Residue Replacements in a 67-Residue Minibinder Against a DUF2764 Domain-Containing Protein

Target, DUF2764 domain-containing protein: MGEFYPYLIASLPTLHFGMKPPFSFEQFLETCHRLIPEKDFQILRNLPRPENYSEEGRKHRFVERWIKFDTTLRNETARMRAGRRHIEAAPYLRPDTYTGPSLAPVVSAATMSPSLLDGEKVLDETRWKMLDELAIAHYFDLDALITYAYKLLILHRWERIRSADASLLLREALEQEAV
Starting binder, the first parent sequence: MKEKVLDIYYFLALSGEDPSNMSSKTLEKIFKAYGLDEEESKIAEKILKEYFGIVDSEDLLDKLDKV

Predicted complex (target, then binder):
């Protein structure tokens, strides 16, 4: 049993899928660094991202469950997308040991979406729901903070997508002036 | 480099463009607009043409580290 952080967690803004992120990931880490033990902070600071899922971050049980789910979600998505392009999926797959419920239905829905980004939104909504499911009975502990961290990263991905759209319009205006 | 390629990924996705259907000349103009140098542009073109539309942006960025 680890430490409990009810004061910190109660002070954090509630996250809803689709909202503007309330602060940067670095600001979230700074807040946690001041208020939780260094051991737990290092777990948050070093949370695995898809580029390093094979790293030592797998030592934490909650993180391991997350990585297994997300790896399978990514593999099933790549299989279906490669299949639609009539190419071999194997080069795009990660090692996978997931034993949970089939993800084929949600991946099919994502792949049938009208656009690439609509499909990625369906997948991120699925990730959000899985984070909620993994966090059941983890109300004020480190796993609640890990859940919060991964949700905050999802919110920042969509904030960046919105910023890219605004940047496209600005780029078009600047190109017209240069001509 | 990763931050710029991520922005390019979202530009292409929002525009409905597939980099495998684009000429190297068109892609080079986009890469220059996003601030990639010549070496970065060669890597970005290879990775975008290989992975765009098959894996998501995070997986695609992981491949940049392995080129």
């Amino acid at each position: 049993m680890g430490e409990f952080y009810p004061y910190l967690i109660a002070s954090l803004p509630t996250l809803h899928f689709g909202m503007k992120p309330p602060f940067s990931f670095e600001q979230f880490l700074e807040t946690c660094h001041r208020l939780i033990p260094e051991k737990d902070f290092q777990i948050l600071r070093n949370l695995p991202r898809p580029e390093n899922y094979s790293e030592e971050g797998r030592k934490h049980r909650f993180v391991e469950r997350w990585i297994k789910f997300d790896t399978t979600l990514r593999n099933e998505t790549a299989r279906m997308r490669a299949g639609r392009r009539h190419i071999e999926a194997a080069p795009y797959l990660r090692p996978d040991t997931y034993t949970g419920p089939s993800l084929a239905p949600v991946v099919s829905a994502a792949t049938m979406s009208p656009s690439l980004l609509d499909g990625e939104k369906v997948l991120d909504e699925t990730r959000w729901k899985m984070l909620d499911e993994l966090a059941i009975a983890h109300y004020f502990d480190l796993d609640a903070l890990i859940t919060y961290a991964y949700k905050l990263l999802i919110l920042h991905r969509w904030e960046r997508i919105r910023s890219a759209d605004a940047s496209l319009l600005l780029r078009e205006a600047l190109e017209q002036e240069a001509v | 480099m990763k931050e710029k390629v991520l922005d390019i990924y979202y530009f292409l996705a929002l525009s409905g463009e597939d980099p495998s259907n684009m000429s190297s000349k068109t892609l080079e103009k986009i890469f220059k607009a996003y601030g990639l140098d010549e070496e970065e542009s060669k890597i970005a073109e290879k990775i975008l043409k290989e992975y765009f539309g098959i894996v998501d942006s995070e997986d695609l960025l992981d491949k940049l580290d392995k080129v």

The structures, and every effect on binding described here, were computed by a structure prediction model; none was measured in a laboratory.

Step 1 combined three replacements in the binder, Ala13→Val/Phe52→Gly/Gly53→Ala. Predicted affinity decreased sharply, and the parent sequence was kept. Phe52, in the loop before the binder's last helix, had rested on the target's Leu116 and had formed a backbone hydrogen bond to the target's Arg85. Gly52 lost that hydrogen bond and had almost no contact with Leu116. On the first helix, Val13 touched both Leu116 and Leu117, where Ala13 had touched only Leu117. Loss of the large nonpolar Phe52 side chain probably contributed, although the three changes were not separated.

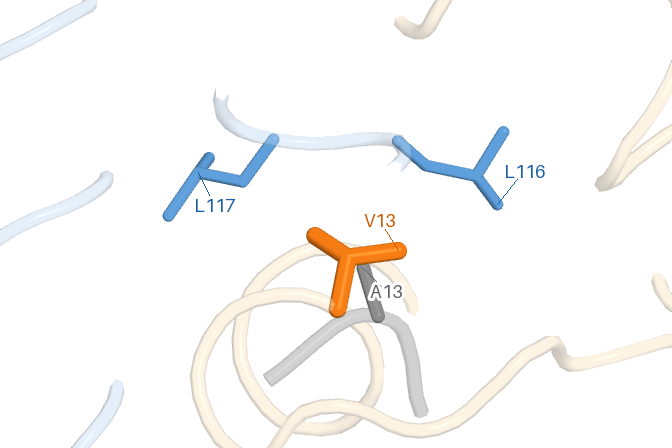
Close-up of Ala13→Val near target residues Leu116 and Leu117, with the old side chain gray, the new one orange and the target's residues blue. Only one of the repeated predictions is pictured each time, with dashes for its possible hydrogen bonds; the description keeps to bonds found in a majority of the models.

Step 2 made a single replacement at the same first-helix position, Ala13→Met. The predicted effect was close to neutral, so the parent sequence did not change. The longer Met13 side chain reached the target's Leu116, Leu117, Glu120 and Ile161, a wider contact than Ala13 had made. Meanwhile the binder's Tyr9 lost its hydrogen bond to target Glu120, and its Tyr10 lost contact with target Leu117. The added nonpolar contact may simply have been offset by these losses nearby.

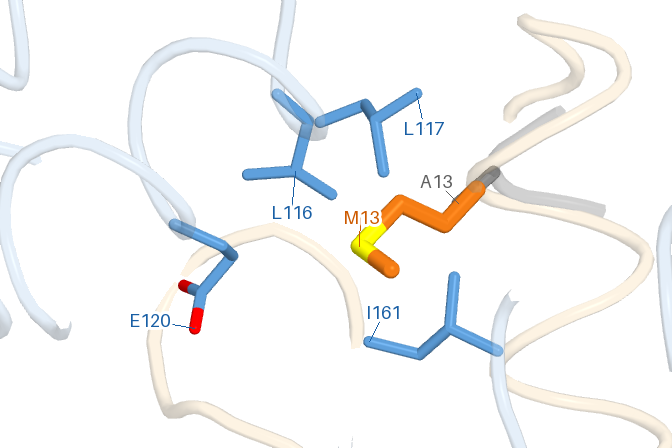
Close-up of Ala13→Met near target residues Leu116, Leu117, Glu120 and Ile161.

Step 3 joined Tyr34→Phe/Ile47→Ala/Asp56→Leu. This variant was predicted to bind much worse than the parent sequence, which was retained. Asp56, in the loop leading to the last helix, had formed salt bridges with the target's Arg74 and Arg127. Leu56 instead lay against Arg74, Thr77, Glu120 and Leu123. Phe34, on the second helix, touched target Leu170 where Tyr34 had touched Arg171, and position 47 had no steady target contact before or after. New hydrogen bonds from the binder's Val55 and Ser57 did not rescue the prediction. An uncharged side chain cannot pair with two arginines, which is a likely part of the loss.

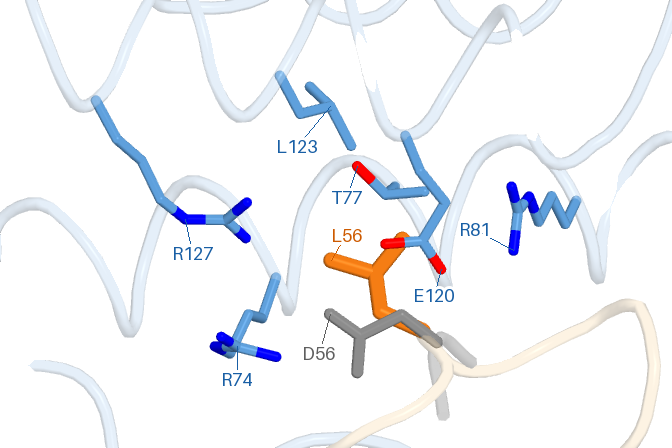
Close-up of Asp56→Leu near target residues Arg74, Thr77, Arg81, Glu120, Leu123 and Arg127.

Step 4 tested Ile54→Asp alone, in the same binder loop. Predicted affinity decreased by a large margin, and the parent sequence stood. Ile54 had been in contact with the target's Arg85, Ile87 and Tyr92. Asp54 formed a salt bridge with Arg85 but gave up the other two contacts, and the whole binder shifted in its predicted pose. The binder's Asp18 also lost its own salt bridge with Arg85. A charged side chain seems a poor substitute for a nonpolar one beside Ile87 and Tyr92, even with an arginine close by.

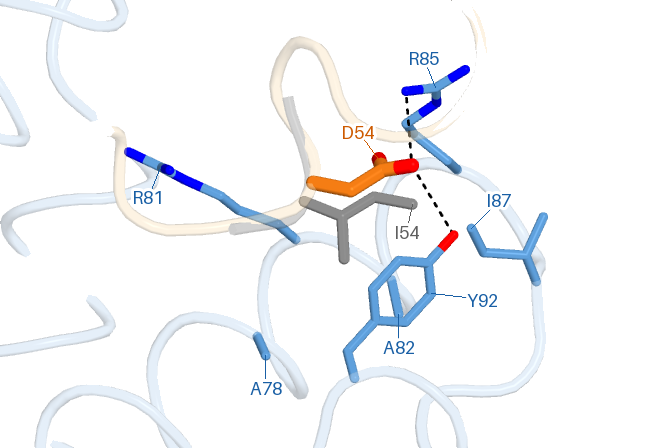
Close-up of Ile54→Asp near target residues Ala78, Arg81, Ala82, Arg85, Ile87 and Tyr92.

In step 5, Asp7→Phe/Leu14→Phe/Phe52→Leu were introduced together. The predicted effect was strongly negative, leaving the parent sequence in place. Asp7 and Leu14 lie on the first helix: the former had paired with target Arg160, and the latter had packed against Leu117, Ala164 and Asp165. Phe52 had contributed its contact with Leu116 and its backbone hydrogen bond to Arg85. The model could not place this variant reliably, so no new contacts can be described. Removing the negative charge opposite Arg160 may have contributed, but the three replacements cannot be told apart.

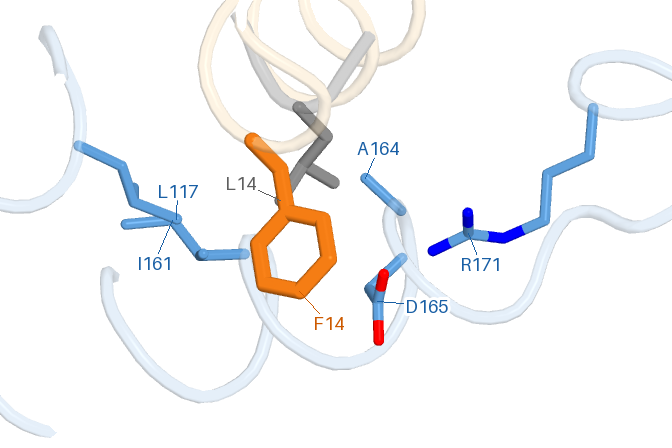
Close-up of Leu14→Phe near target residues Leu117, Ile161, Ala164, Asp165 and Arg171.

Step 6 consisted of Glu50→Lys, near the end of the binder's third helix. Predicted affinity increased, and the variant became the new parent sequence. Glu50 had made only marginal contact with the target's Tyr92, whereas Lys50 formed a hydrogen bond to Tyr92 through its backbone. Since the backbone is present in either residue, the contacts do not show directly why the lysine side chain should help.

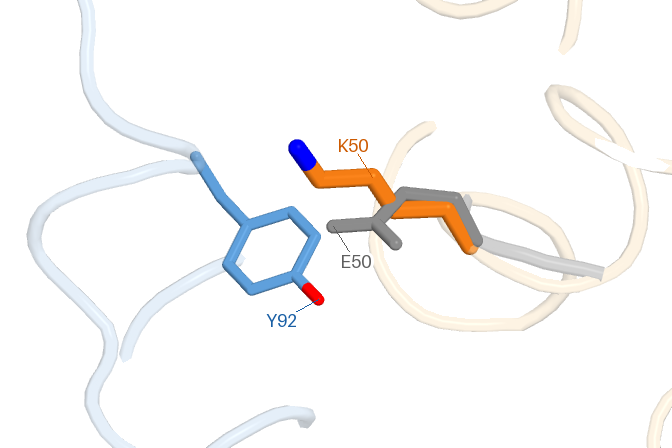
Close-up of Glu50→Lys near target residue Tyr92.

Step 7 brought together Tyr34→Asn/Asp56→Met/Asp59→Thr. It was predicted to bind worse than the Lys50 parent sequence, which was kept. Met56 touched target Arg74 and Glu120 but lost the salt bridges that Asp56 had made with Arg74 and Arg127. On the last helix, Asp59 had paired with Arg74 and Arg94; Thr59 kept only a hydrogen bond to Arg94. Asn34 gained a contact with Leu170. The loss of two negative charges facing a cluster of target arginines is the likeliest reason, though the share of each replacement is unknown.

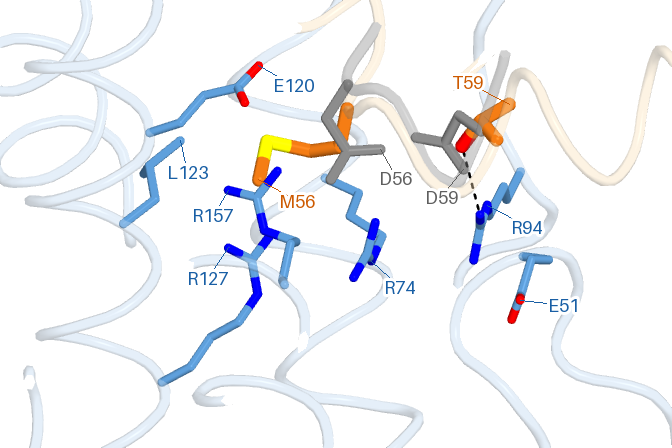
Close-up of Asp56→Met and Asp59→Thr near target residues Glu51, Arg74, Arg94, Glu120, Leu123, Arg127 and Arg157.

Step 8 was the single replacement Val55→Ile, in the loop ahead of the last helix. The predicted effect was negative, and the parent sequence was unchanged. Val55 had packed against the target's Tyr92, and Ile55 did the same. The two side chains differ by one carbon, and the listed contacts do not explain the decrease.

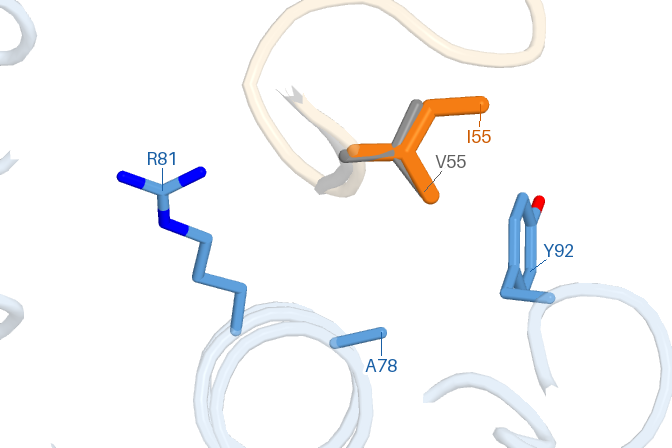
Close-up of Val55→Ile near target residues Ala78, Arg81 and Tyr92.

Step 9 paired two helix changes with a third on the last helix: Leu6→Val/Ser24→Lys/Asp62→Phe. Predicted affinity decreased, so the parent sequence was retained. Phe62 covered more of the target than Asp62 had, touching Arg49, Pro50 and Glu51 rather than Glu51 alone. Val6 still met Arg160, and position 24 had no steady target contact in either form. Elsewhere, the binder's Lys2 lost a salt bridge with target Glu51, and its Tyr9 lost a hydrogen bond to Glu120. These polar losses may have outweighed the extra nonpolar contact.

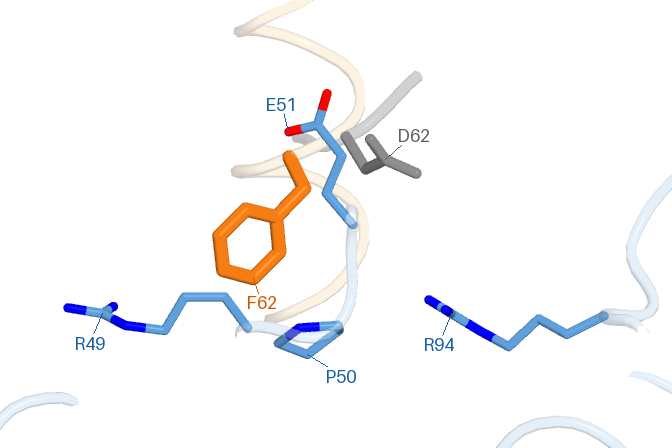
Close-up of Asp62→Phe near target residues Arg49, Pro50, Glu51 and Arg94.

Step 10 introduced Asp56→Glu/Asp62→Tyr/Lys63→Phe. The variant was predicted to bind better and replaced the parent sequence. Glu56 preserved the salt bridges with target Arg74 and Arg127 and added contact with Leu123, despite lying close to the like-charged Glu120. Tyr62 touched both Glu51 and Arg94, whereas Asp62 had touched only Glu51. Phe63, replacing a lysine without steady contact, lay against Tyr92. The binder's Ser57 gained hydrogen bonds to Glu120, while the Lys50 backbone hydrogen bond to Tyr92 disappeared. Added aromatic contact with the acidic charge at position 56 preserved is a plausible reason, but the three effects remain unseparated.

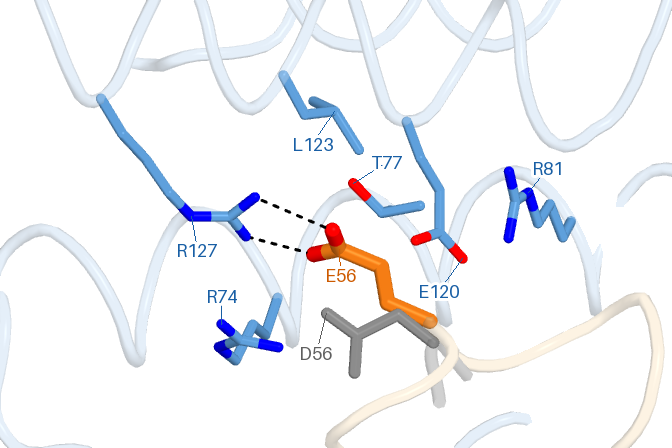
Close-up of Asp56→Glu near target residues Arg74, Thr77, Arg81, Glu120, Leu123 and Arg127.

Step 11 changed one residue at the start of the last helix, Ser57→Lys. Predicted affinity decreased sharply, and the parent sequence carrying Glu56, Tyr62 and Phe63 remained. Ser57 had hydrogen-bonded to the target's Glu120 and Arg157, and its backbone had also bonded to Glu120. Lys57 exchanged these for salt bridges with Glu120 and Asp124. It also brought a positive charge close to Arg157, and that repulsion probably worked against the new salt bridges.

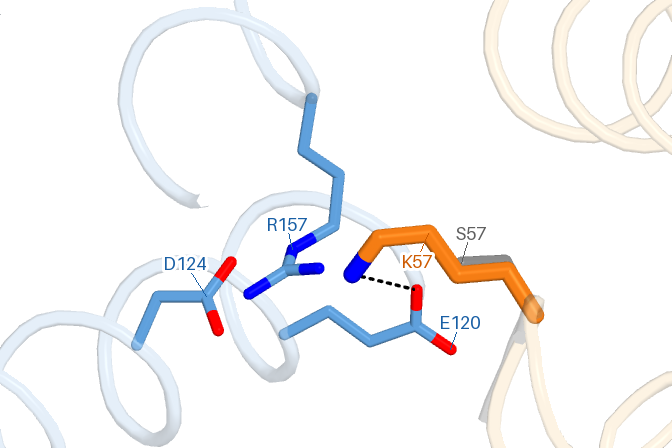
Close-up of Ser57→Lys near target residues Glu120, Asp124 and Arg157.

Step 12 combined Tyr10→Leu/Glu56→Asp/Tyr62→Ile. It was predicted to bind worse, and the parent sequence stayed. On the first helix, Tyr10 had packed against target Leu117, Arg160 and Ile161 and hydrogen-bonded to Arg157; Leu10 touched Leu117, Ile161 and Ala164 only. Asp56 held its salt bridge with Arg74 but not the one with Arg127. Ile62 touched Pro50 and Glu51 but no longer Arg94, and the binder's Phe63 lost Tyr92. Leucine cannot form the hydrogen bond that Tyr10 had made, which may account for some of the decrease.

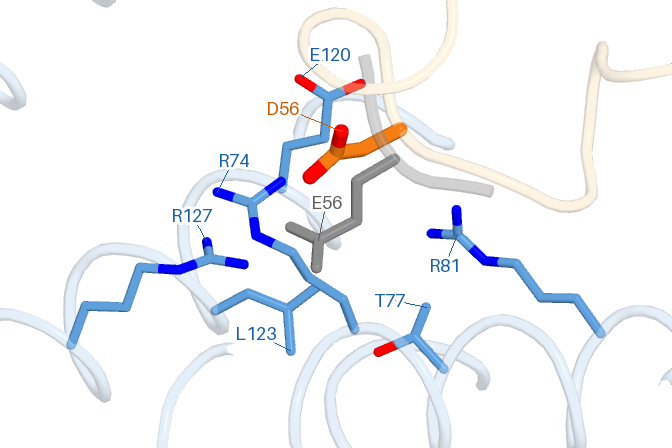
Close-up of Glu56→Asp near target residues Arg74, Thr77, Arg81, Glu120, Leu123 and Arg127.

Step 13 returned to two earlier positions with Ala13→Met/Asp37→Ser/Val55→Ile. The prediction barely moved, and the parent sequence was not replaced. Met13 touched the target's Leu116 and Glu120 instead of Leu117. Ile55 reproduced the contacts of Val55, namely a backbone hydrogen bond to Arg81 and packing against Tyr92, while position 37 faced no steady partner. The Lys50 backbone hydrogen bond to Tyr92 returned, but the Tyr9 hydrogen bond to Glu120 was lost. Gains and losses may have roughly balanced.

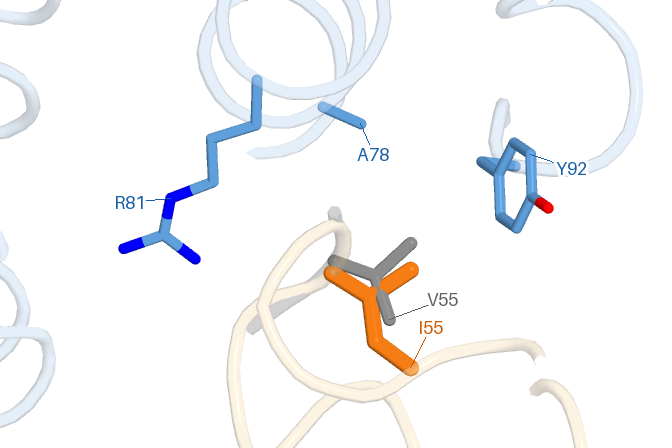
Close-up of Val55→Ile near target residues Ala78, Arg81 and Tyr92.

Step 14 was Glu28→Asn, on the binder's second helix. Predicted affinity stayed about the same, and the parent sequence was kept. Neither residue had a steady contact with the target, so the removal of a negative charge here probably had little to act on.

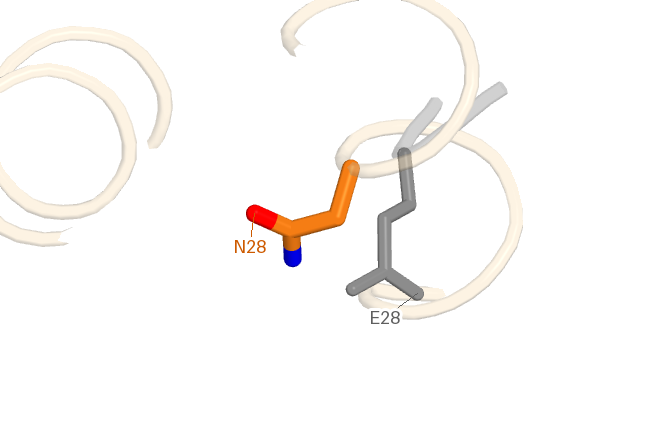
Close-up of Glu28→Asn, with no target residue close enough to be drawn.

Step 15 placed three changes close together, Val55→Arg/Glu56→Ala/Glu58→His. The predicted effect was negative and large, so the parent sequence persisted. Val55 had packed against target Tyr92 and bonded to Arg81 through its backbone. Glu56 had paired with Arg74 and Arg127, and Glu58, on the last helix, had paired with Arg74 while touching Pro50 and Arg157. No reliable pose was obtained for the variant. The loss of two acidic side chains facing target arginines probably mattered, although Arg55 may have contributed as well.

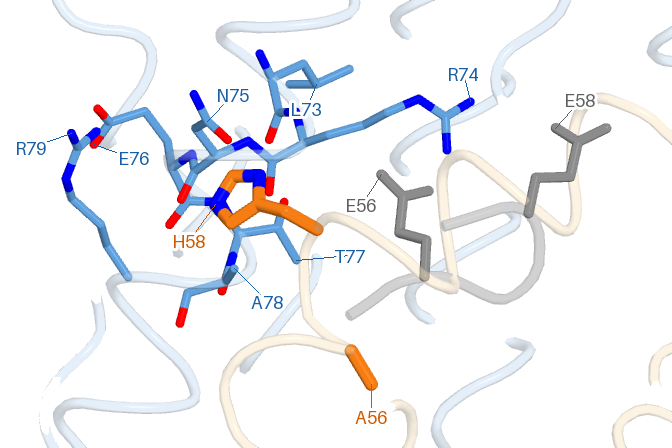
Close-up of Glu58→His and Glu56→Ala, with the variant laid onto the earlier design's pose, near target residues Leu73, Arg74, Asn75, Glu76, Thr77, Ala78 and Arg79.

Step 16 joined Ile54→Arg/Ser57→Leu/Phe63→Trp. This variant was predicted to bind far worse, and the parent sequence was unaffected. Arg54 touched the target's Ile87 and Tyr92 but sat close to the like-charged Arg85. Leu57 kept the backbone hydrogen bond to Glu120 and lost the hydrogen bonds to Glu120 and Arg157. Trp63 spread over Pro91, Tyr92 and Leu93, where Phe63 had met Tyr92 alone. Repulsion between Arg54 and Arg85 is one likely cause; the wider contact of Trp63 did not compensate, and its own effect cannot be isolated.

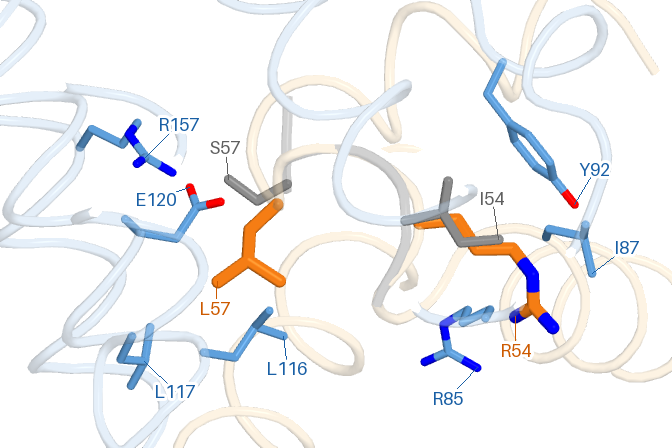
Close-up of Ile54→Arg and Ser57→Leu near target residues Arg85, Ile87, Tyr92, Leu116, Leu117, Glu120 and Arg157.

Step 17 was Phe11→His, on the first helix. The predicted effect was negligible, and the parent sequence was maintained. Phe11 had packed against target Leu168, while His11 touched Ala164, Ser167 and Leu170. Histidine is also aromatic, which may explain why one set of contacts could stand in for the other.

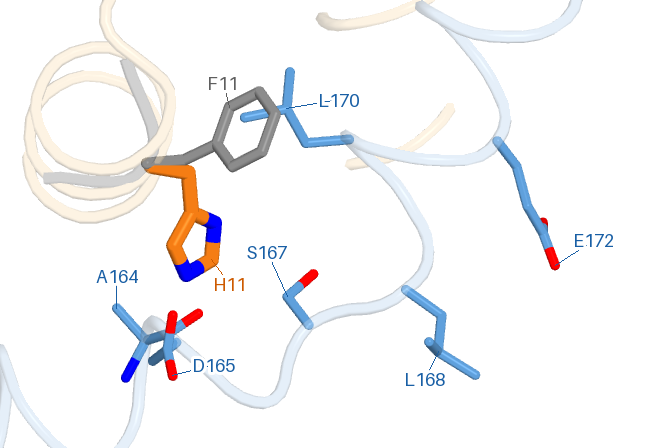
Close-up of Phe11→His near target residues Ala164, Asp165, Ser167, Leu168, Leu170 and Glu172.

The best predicted design was therefore the parent sequence established in step 10, which differs from the starting binder by Glu50→Lys, Asp56→Glu, Asp62→Tyr and Lys63→Phe: MKEKVLDIYYFLALSGEDPSNMSSKTLEKIFKAYGLDEEESKIAEKILKKYFGIVESEDLLYFLDKV

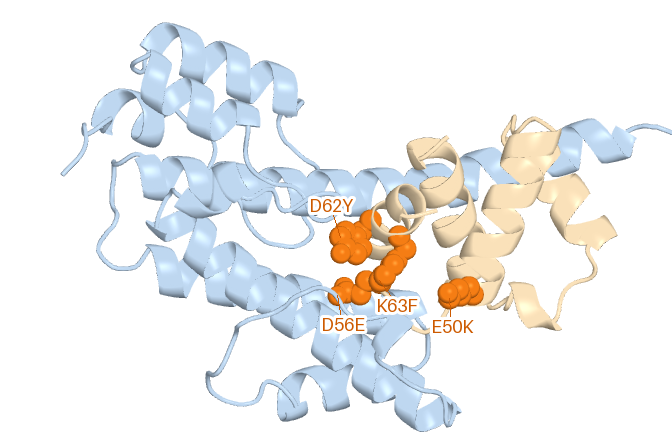
The whole final complex, with the target pale blue, the binder pale orange and the side chains that differ from the start shown as orange spheres.

Taken together, the predictions favored a binder that set acidic side chains against the target's arginines and nonpolar or aromatic ones against Tyr92 and the leucines nearby. At position 56 an acid facing Arg74 and Arg127 was preferred: every variant with an uncharged residue there was predicted to bind worse, and glutamate appeared in the favored combination, though always alongside other changes. Acids at 58 and 59 fit the same pattern with less certainty. Position 54 favored a nonpolar residue, since aspartate alone was strongly unfavorable and arginine appeared in a poor combination. Position 57 favored a small polar serine; lysine alone was strongly unfavorable. Phe52, Tyr10 and Asp7 were best left in place, on evidence from combined changes only. Aromatic residues at 62 and 63 were favored as tyrosine and phenylalanine, but phenylalanine at 62 and tryptophan at 63 came in variants predicted to bind worse, so more contact was no guarantee. Lysine at 50 was favored for reasons the contacts leave open. Positions 11, 13 and 28 tolerated the single changes tried, and isoleucine at 55 offered no predicted gain.